Interviewer: The target is a YdhG-like domain-containing protein from Salisediminibacterium halotolerans. The site covers its N-terminus and the nearby helices and loop, and the binder is a nanobody, numbered sequentially along its chain.

Target: MIEFYEYLQHIDNEHHREKVADILQWLKAEYPQLDAQMKWNTPMFTDSGSFIIGLSTAKGHISIALEQDVIAQFEEAIEQAGYSQTERMFRIRWGEDVDYDLLKKIVDEAIEKKQGQTTFWQ

Starting nanobody: DVQLVESGGGLVQPGGSLRLSCAASGDTFRSSWFGWYRQAPGKQRELVATILSSGATDYADSVKGRFTISRDNAKNTVYLQMNSLRPEDTAVYYCNALGRTRGGKSTNYWGQGTLVTVSS

The predicted pose of the binder on its target:
């Protein structure tokens, strides 16, 4: 949480801040091999310099940013979890539960697709 | 509102230990997040340890394994146990609390700082 502590301090709503902190802490614990860092004022996780997953917030939701091929692969599963999506992100509303089983499948696949890459974007 | 008072700083030899205390006053201690920062002369302030309202802790790489942050909700106090101190740990140490106001807005509270000098 050292990497994200000051970012989290700028989230005014206490429940939003706790929800974001829980996701970031889960990612760090589940994926100690990923590099947790702030890039462009946004929490991001990379594998050997390659982008895996990012998080940002909006008034109504958390945005989970991913590569487009990962979003496309999980399009149906994301919809079934109740999350809206674009080609580059899906959204978890503040009142919705985080589907960590789904998130694990997504991040595992994102890591596999980036295996051997060192460029940030694919 | 929260007021923070640090204590426990002093002069210590390399390899020594100190325990810093941050006494918090106010009605939001249990829901507050706390951090210890330090600032050496001529350097930028750095975050060295955090403890969340859940009790989850984290540390800067420079202090991992040597420093331990803890909280005592009954005493409204946050501690920083510093072991195996090195000359580069010399700094003013500040307690930070992230709490909420009555308006539901989050705000930062800072203590006055306590000086730690590690020197033979």
């Amino acid at each position: 949480m050292i990497e994200f502590y000051e970012y989290l301090q700028h989230i005014d709503n206490e429940h939003h801040r706790e929800k974001v902190a829980d996701i970031l802490q889960w990612l760090k614990a589940e994926y100690p091999q990923l590099d947790a860092q702030m890039k462009w004022n946004t929490p991001m996780f990379t594998d050997s310099g390659s982008f895996i997953i990012g998080l940002s917030t909006a008034k109504g939701h958390i945005s989970i940013a991913l590569e487009q091929d990962v979003i496309a692969q999980f399009e149906e599963a994301i919809e079934q979890a109740g999350y809206s999506q674009t080609e580059r992100m899906f959204r978890i509303r503040w009142g919705e539960d985080v589907d960590y089983d789904l998130l694990k499948k997504i991040v595992d696949e994102a890591i596999e697709k980036k295996q051997g890459q060192t460029t940030f974007w694919q | 509102d929260v007021q923070l008072v640090e204590s426990g700083g002093g002069l210590v030899q390399p390899g020594g230990s100190l325990r810093l205390s941050c006494a918090a006053s106010g009605d939001t201690f249990r829901s507050s997040w706390f951090g210890w920062y330090r600032q050496a002369p001529g350097k930028q302030r750095e975050l060295v340890a955090t403890i969340l309202s859940s009790g989850a802790t984290d540390y800067a790489d420079s202090v991992k394994g040597r420093f331990t942050i803890s909280r005592d909700n009954a005493k409204n106090t946050v501690y920083l146990q510093m072991n195996s101190l090195r000359p580069e740990d010399t700094a003013v140490y500040y307690c930070n609390a992230l709490g909420r106001t009555r308006g539901g807005k989050s705000t930062n509270y800072w203590g006055q700082g306590t000086l730690v000098t590690v020197s033979s």

How do they meet?

Designer: Every structure and outcome here is a computed prediction, untested by experiment. The nanobody's CDR loops and framework gather around target Tyr5, with CDR2 reaching the N-terminus and CDR3 lying by target Gln9 and Arg17. Each substitution is made on the working design, the best so far.

Interviewer: What does aspartate 58 to asparagine do in CDR2?

Designer: Predicted affinity decreases. Asp58 hydrogen-bonds to the backbone of target Met1 and Ile2 and forms a salt bridge with target Lys28. Asparagine keeps only the packing, and hydrogen bonds to target Tyr5 and Glu6 disappear elsewhere. The charge seems useful despite nearby target Glu3.

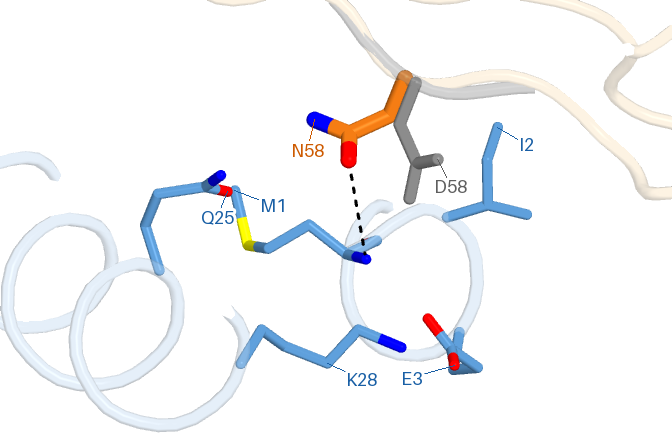
Aspartate 58 to asparagine, old side chain gray and new orange, with target Met1, Ile2, Glu3 and Lys28 in blue. These views use one predicted model apiece and draw its polar contacts as dashes; only those that persist from model to model count as bonds in the text.

Interviewer: And glycine 35 to isoleucine in CDR1, with leucine 98 to serine in CDR3?

Designer: Predicted affinity decreases sharply, and the nanobody cannot be placed reliably. Gly35's backbone had bonded to target Tyr5, while Leu98 rested against target Gln9 and Arg17. Crowding, lost packing or both could be responsible.

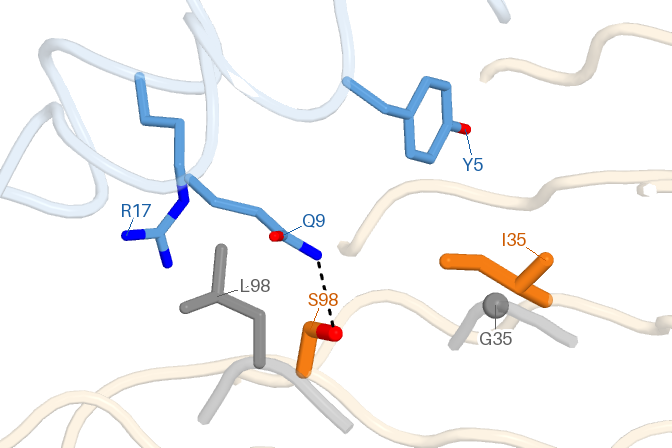
Glycine 35 to isoleucine and leucine 98 to serine, with target Tyr5, Gln9 and Arg17.

Interviewer: What about serine 31 to arginine in CDR1, plus aspartate 58 to valine?

Designer: There is a large decrease in predicted affinity, with no dependable binding geometry. Ser31 only grazed target Glu14. Valine cannot reproduce Asp58's polar bonds, a plausible cause, though the arginine may contribute.

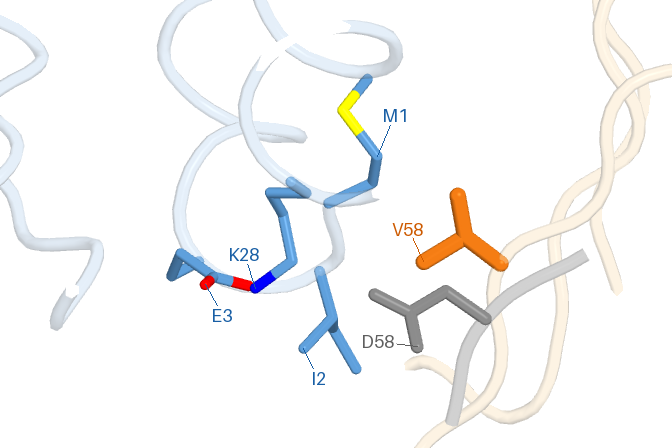
Aspartate 58 to valine, with target Met1, Ile2, Glu3 and Lys28.

Interviewer: Leucine 98 to tryptophan?

Designer: This decreases predicted affinity. Tryptophan still meets target Gln9 and Arg17, but binder Trp33 loses packing against target Glu18 and Ala21, and binder Gly35 loses its hydrogen bond. The bulky ring may displace its neighbours.

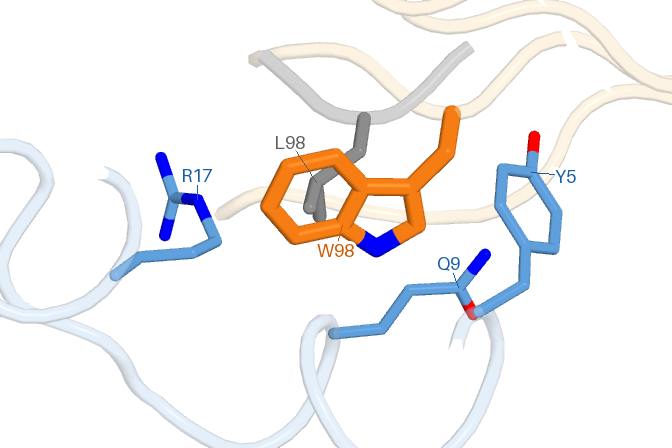
Leucine 98 to tryptophan, beside target Tyr5, Gln9 and Arg17.

Interviewer: How does glycine 104 to aspartate fare in CDR3?

Designer: Predicted affinity is essentially unchanged. Glycine has no lasting contact and aspartate only brushes target Asp12, so there seems little to gain. Gly104 stays.

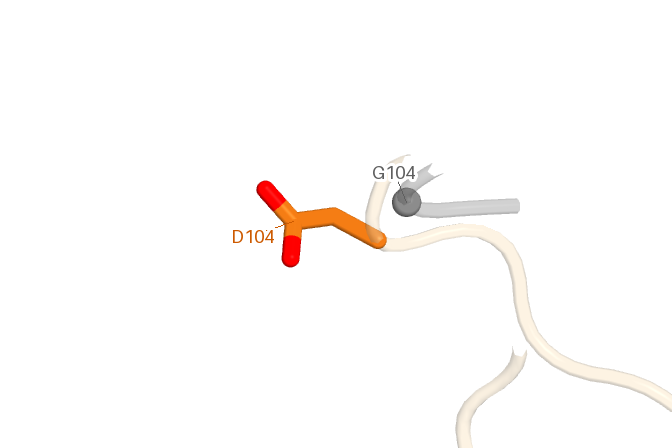
Glycine 104 to aspartate, with no target residue near enough to draw.

Interviewer: And threonine 50 to valine in CDR2?

Designer: Predicted affinity holds about level. Valine, similar in shape but nonpolar, keeps the contact with target Tyr5 and adds target Ile2 without evident benefit. Thr50 is retained.

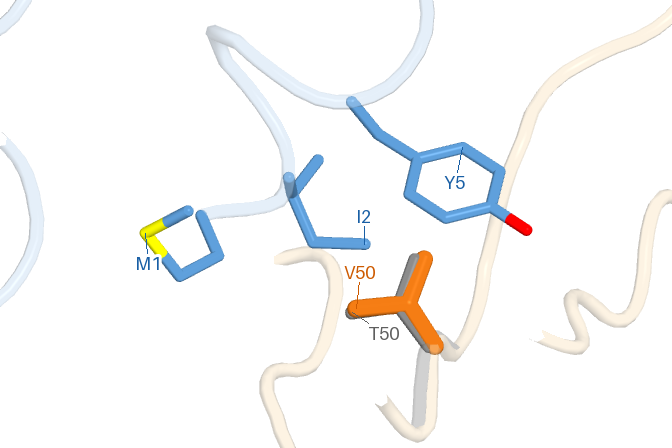
Threonine 50 to valine, with target Met1, Ile2 and Tyr5.

Interviewer: What of aspartate 58 to glutamate, with arginine 100 to alanine in CDR3?

Designer: The pair decreases predicted affinity. Glutamate preserves aspartate's bonds, but alanine gives up the salt bridge to target Glu14, and some contacts with target Tyr5 and Glu6 go too. Either the missing bridge or the longer acid could explain it.

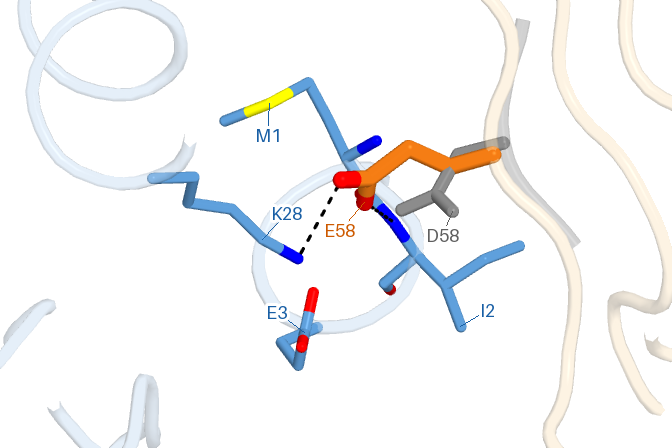
Aspartate 58 to glutamate, with target Met1, Ile2, Glu3 and Lys28.

Interviewer: Leucine 52 to phenylalanine, in CDR2?

Designer: Predicted affinity decreases greatly. The ring keeps leucine's contact with target Tyr5 and adds target Met1, yet binder Gly35, Tyr37 and Asn96 lose hydrogen bonds to target Tyr5 and Glu6. Accommodating it may shift the interface.

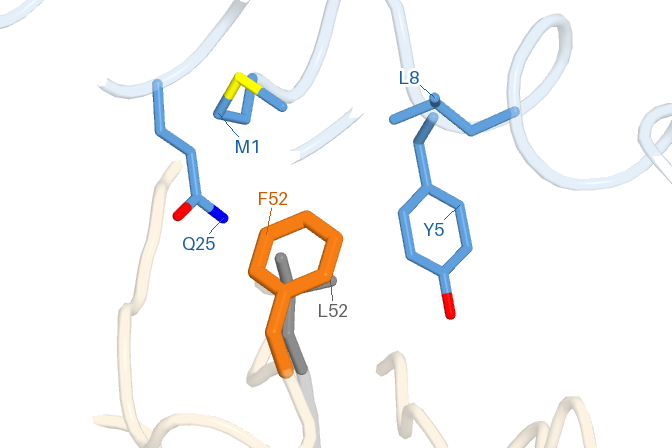
Leucine 52 to phenylalanine, among target Met1, Tyr5, Leu8 and Gln25.

Interviewer: What happens with tryptophan 33 to histidine in CDR1?

Designer: Predicted affinity increases, making this the working design. Histidine keeps the hydrogen bond to target Glu18 while shedding tryptophan's broad packing across target Tyr5, Leu8, Arg17 and Ala21. Binder Tyr37 gains contacts with target Tyr5 and Gln9, and binder Asn96 a backbone bond to that tyrosine, although binder Leu52, Ser53 and Asn108 lose contacts. A smaller ring may let the framework settle closer.

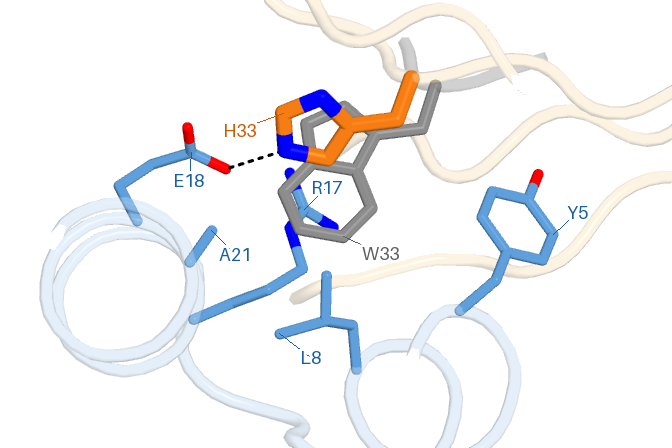
Tryptophan 33 to histidine, with target Tyr5, Leu8, Arg17, Glu18 and Ala21.

Interviewer: And threonine 107 to glutamate in CDR3?

Designer: Predicted affinity increases again, and Glu107 is carried forward. Either residue only skims target Arg17, but binder Ser106 now leans against that arginine and binder Asn108 regains its bond to target Gln9, while binder Leu98 loses contact with target Tyr5. Attraction between opposite charges may help position the loop, though no salt bridge appears.

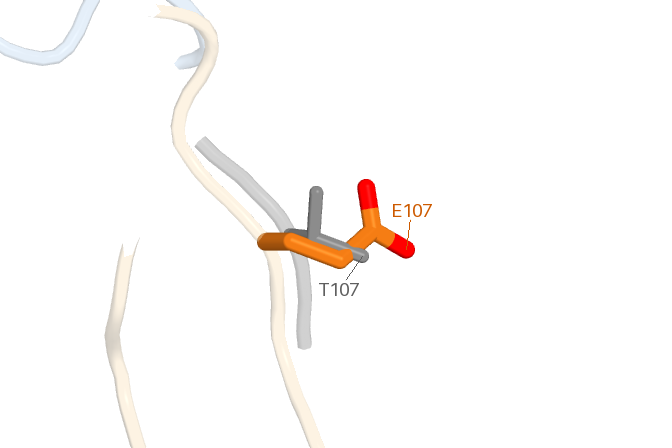
Threonine 107 to glutamate, with no target residue within drawing range.

Interviewer: How about leucine 52 to phenylalanine together with leucine 98 to glutamate?

Designer: Predicted affinity decreases steeply, leaving the complex's arrangement uncertain. In the working design, Leu52 touches target Met1 and Gln25, and Leu98 touches target Leu8, Gln9 and Arg17. Phenylalanine was already unfavorable alone, and burying a charge at position 98 may add a penalty.

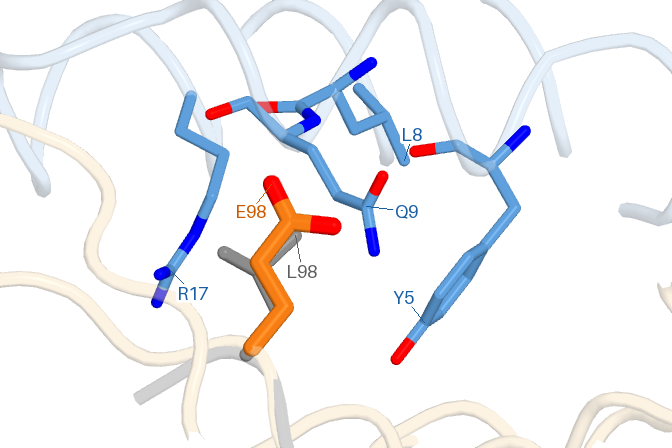
Leucine 98 to glutamate, overlaid on the earlier design's pose, with target Tyr5, Leu8, Gln9 and Arg17.

Interviewer: Histidine 33 to phenylalanine, with leucine 98 to isoleucine?

Designer: Together they increase predicted affinity, and both join the working design. Phenylalanine trades the hydrogen bond to target Glu18 for wider packing over target Leu8, Arg17, Glu18 and Ala21. Isoleucine keeps target Gln9 and Arg17 and exchanges target Leu8 for Tyr5. Binder Ser31 and Ser106 gain hydrogen bonds as binder Tyr37 and Gly104 lose some. A better nonpolar fit is plausible, but neither substitution can be credited alone.

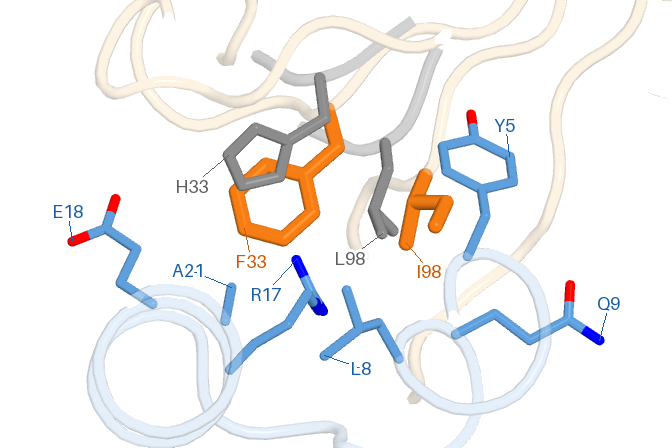
Histidine 33 to phenylalanine and leucine 98 to isoleucine, with target Tyr5, Leu8, Gln9, Arg17, Glu18 and Ala21.

Interviewer: What does phenylalanine 33 to tyrosine do?

Designer: It decreases predicted affinity. The ring still meets target Leu8, Arg17 and Ala21 but loses Glu18, while binder Ser106 gains a bond to target Arg17. The added hydroxyl may fit poorly in a space that seems to prefer compact rings.

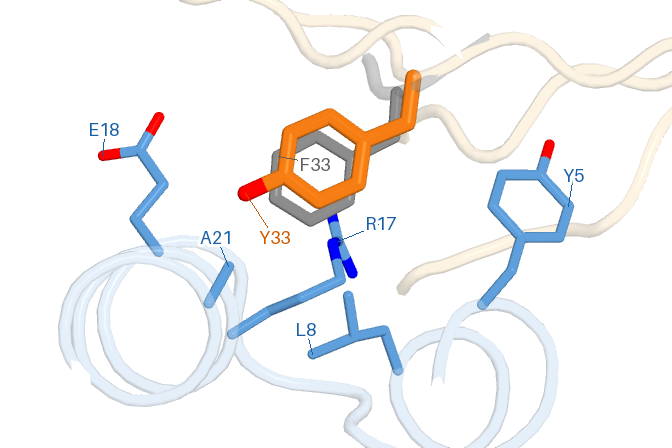
Phenylalanine 33 to tyrosine, with target Leu8, Arg17, Glu18 and Ala21.

Interviewer: And leucine 52 to phenylalanine with tyrosine 59 to leucine, both in CDR2?

Designer: Predicted affinity decreases for this design. Position 52 extends its contacts from target Met1 to Tyr5, Leu8 and Ala21, but binder Thr50 loses its bond to the backbone of target Met1. Position 59 stays at the edge of target Ile2. The ring may again disturb nearby bonding, though its effect is not isolated here.

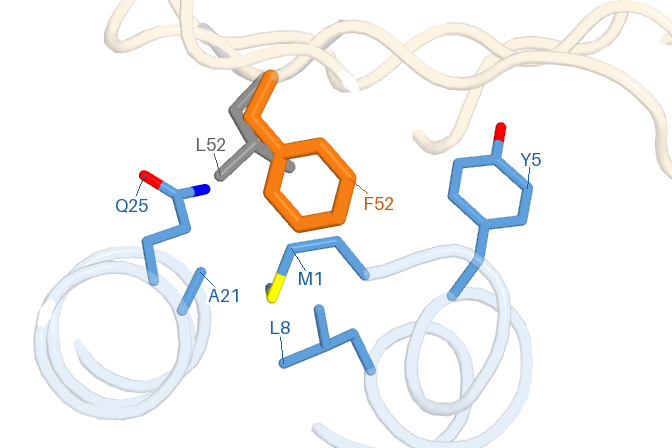
Leucine 52 to phenylalanine, with target Met1, Tyr5, Leu8 and Ala21.

Interviewer: Leucine 52 to asparagine?

Designer: A decrease in predicted affinity follows. Asparagine leaves target Met1 and scarcely reaches target Ala21 and Asp22, while binder Asp58 loses its bond to that methionine's backbone. Leucine's nonpolar contact probably helps seat the N-terminus.

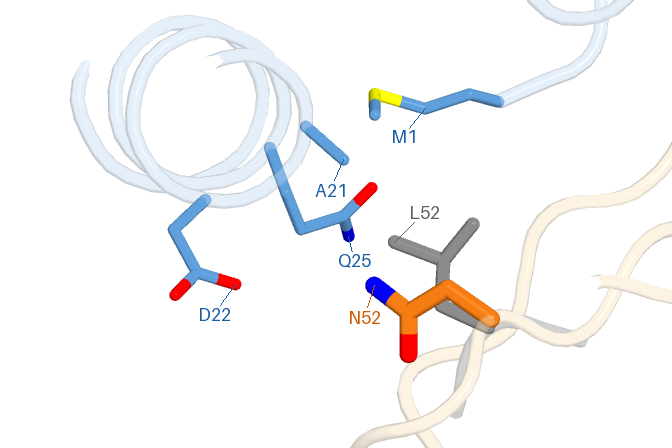
Leucine 52 to asparagine, with target Met1, Ala21, Asp22 and Gln25.

Interviewer: Which design is best overall?

Designer: The one combining tryptophan 33 to phenylalanine, leucine 98 to isoleucine and threonine 107 to glutamate. Its predicted affinity is far above the start's, and its interface is modelled with confidence.

Final nanobody: DVQLVESGGGLVQPGGSLRLSCAASGDTFRSSFFGWYRQAPGKQRELVATILSSGATDYADSVKGRFTISRDNAKNTVYLQMNSLRPEDTAVYYCNAIGRTRGGKSENYWGQGTLVTVSS

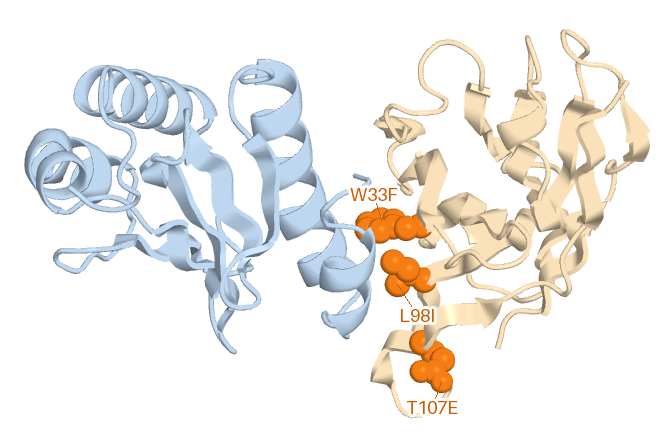
The whole final complex, target pale blue and binder pale orange, with side chains that differ from the start as orange spheres.

Interviewer: So what does this target want from a binder?

Designer: The predictions favor a compact ring at binder position 33, against the helix bearing target Arg17 to Ala21, and a medium-sized nonpolar side chain at 98, with phenylalanine and isoleucine the best pairing tried. They favor binder Asp58 for the target's N-terminal backbone and Lys28, binder Leu52 beside target Met1, and binder Glu107 near target Arg17. Binder Gly35, Tyr37, Leu47, Thr50 and Asn96 hold target Tyr5 through packing and hydrogen bonds, with valine tolerated at 50.

They disfavor asparagine at binder position 58, phenylalanine or asparagine at 52, tryptophan at 98, and tryptophan or tyrosine at 33. Polar residues at 98 and bulk at 35 look risky, though that evidence comes only from paired substitutions. Extra packing appears to be a poor trade when it costs the hydrogen bonds around target Tyr5.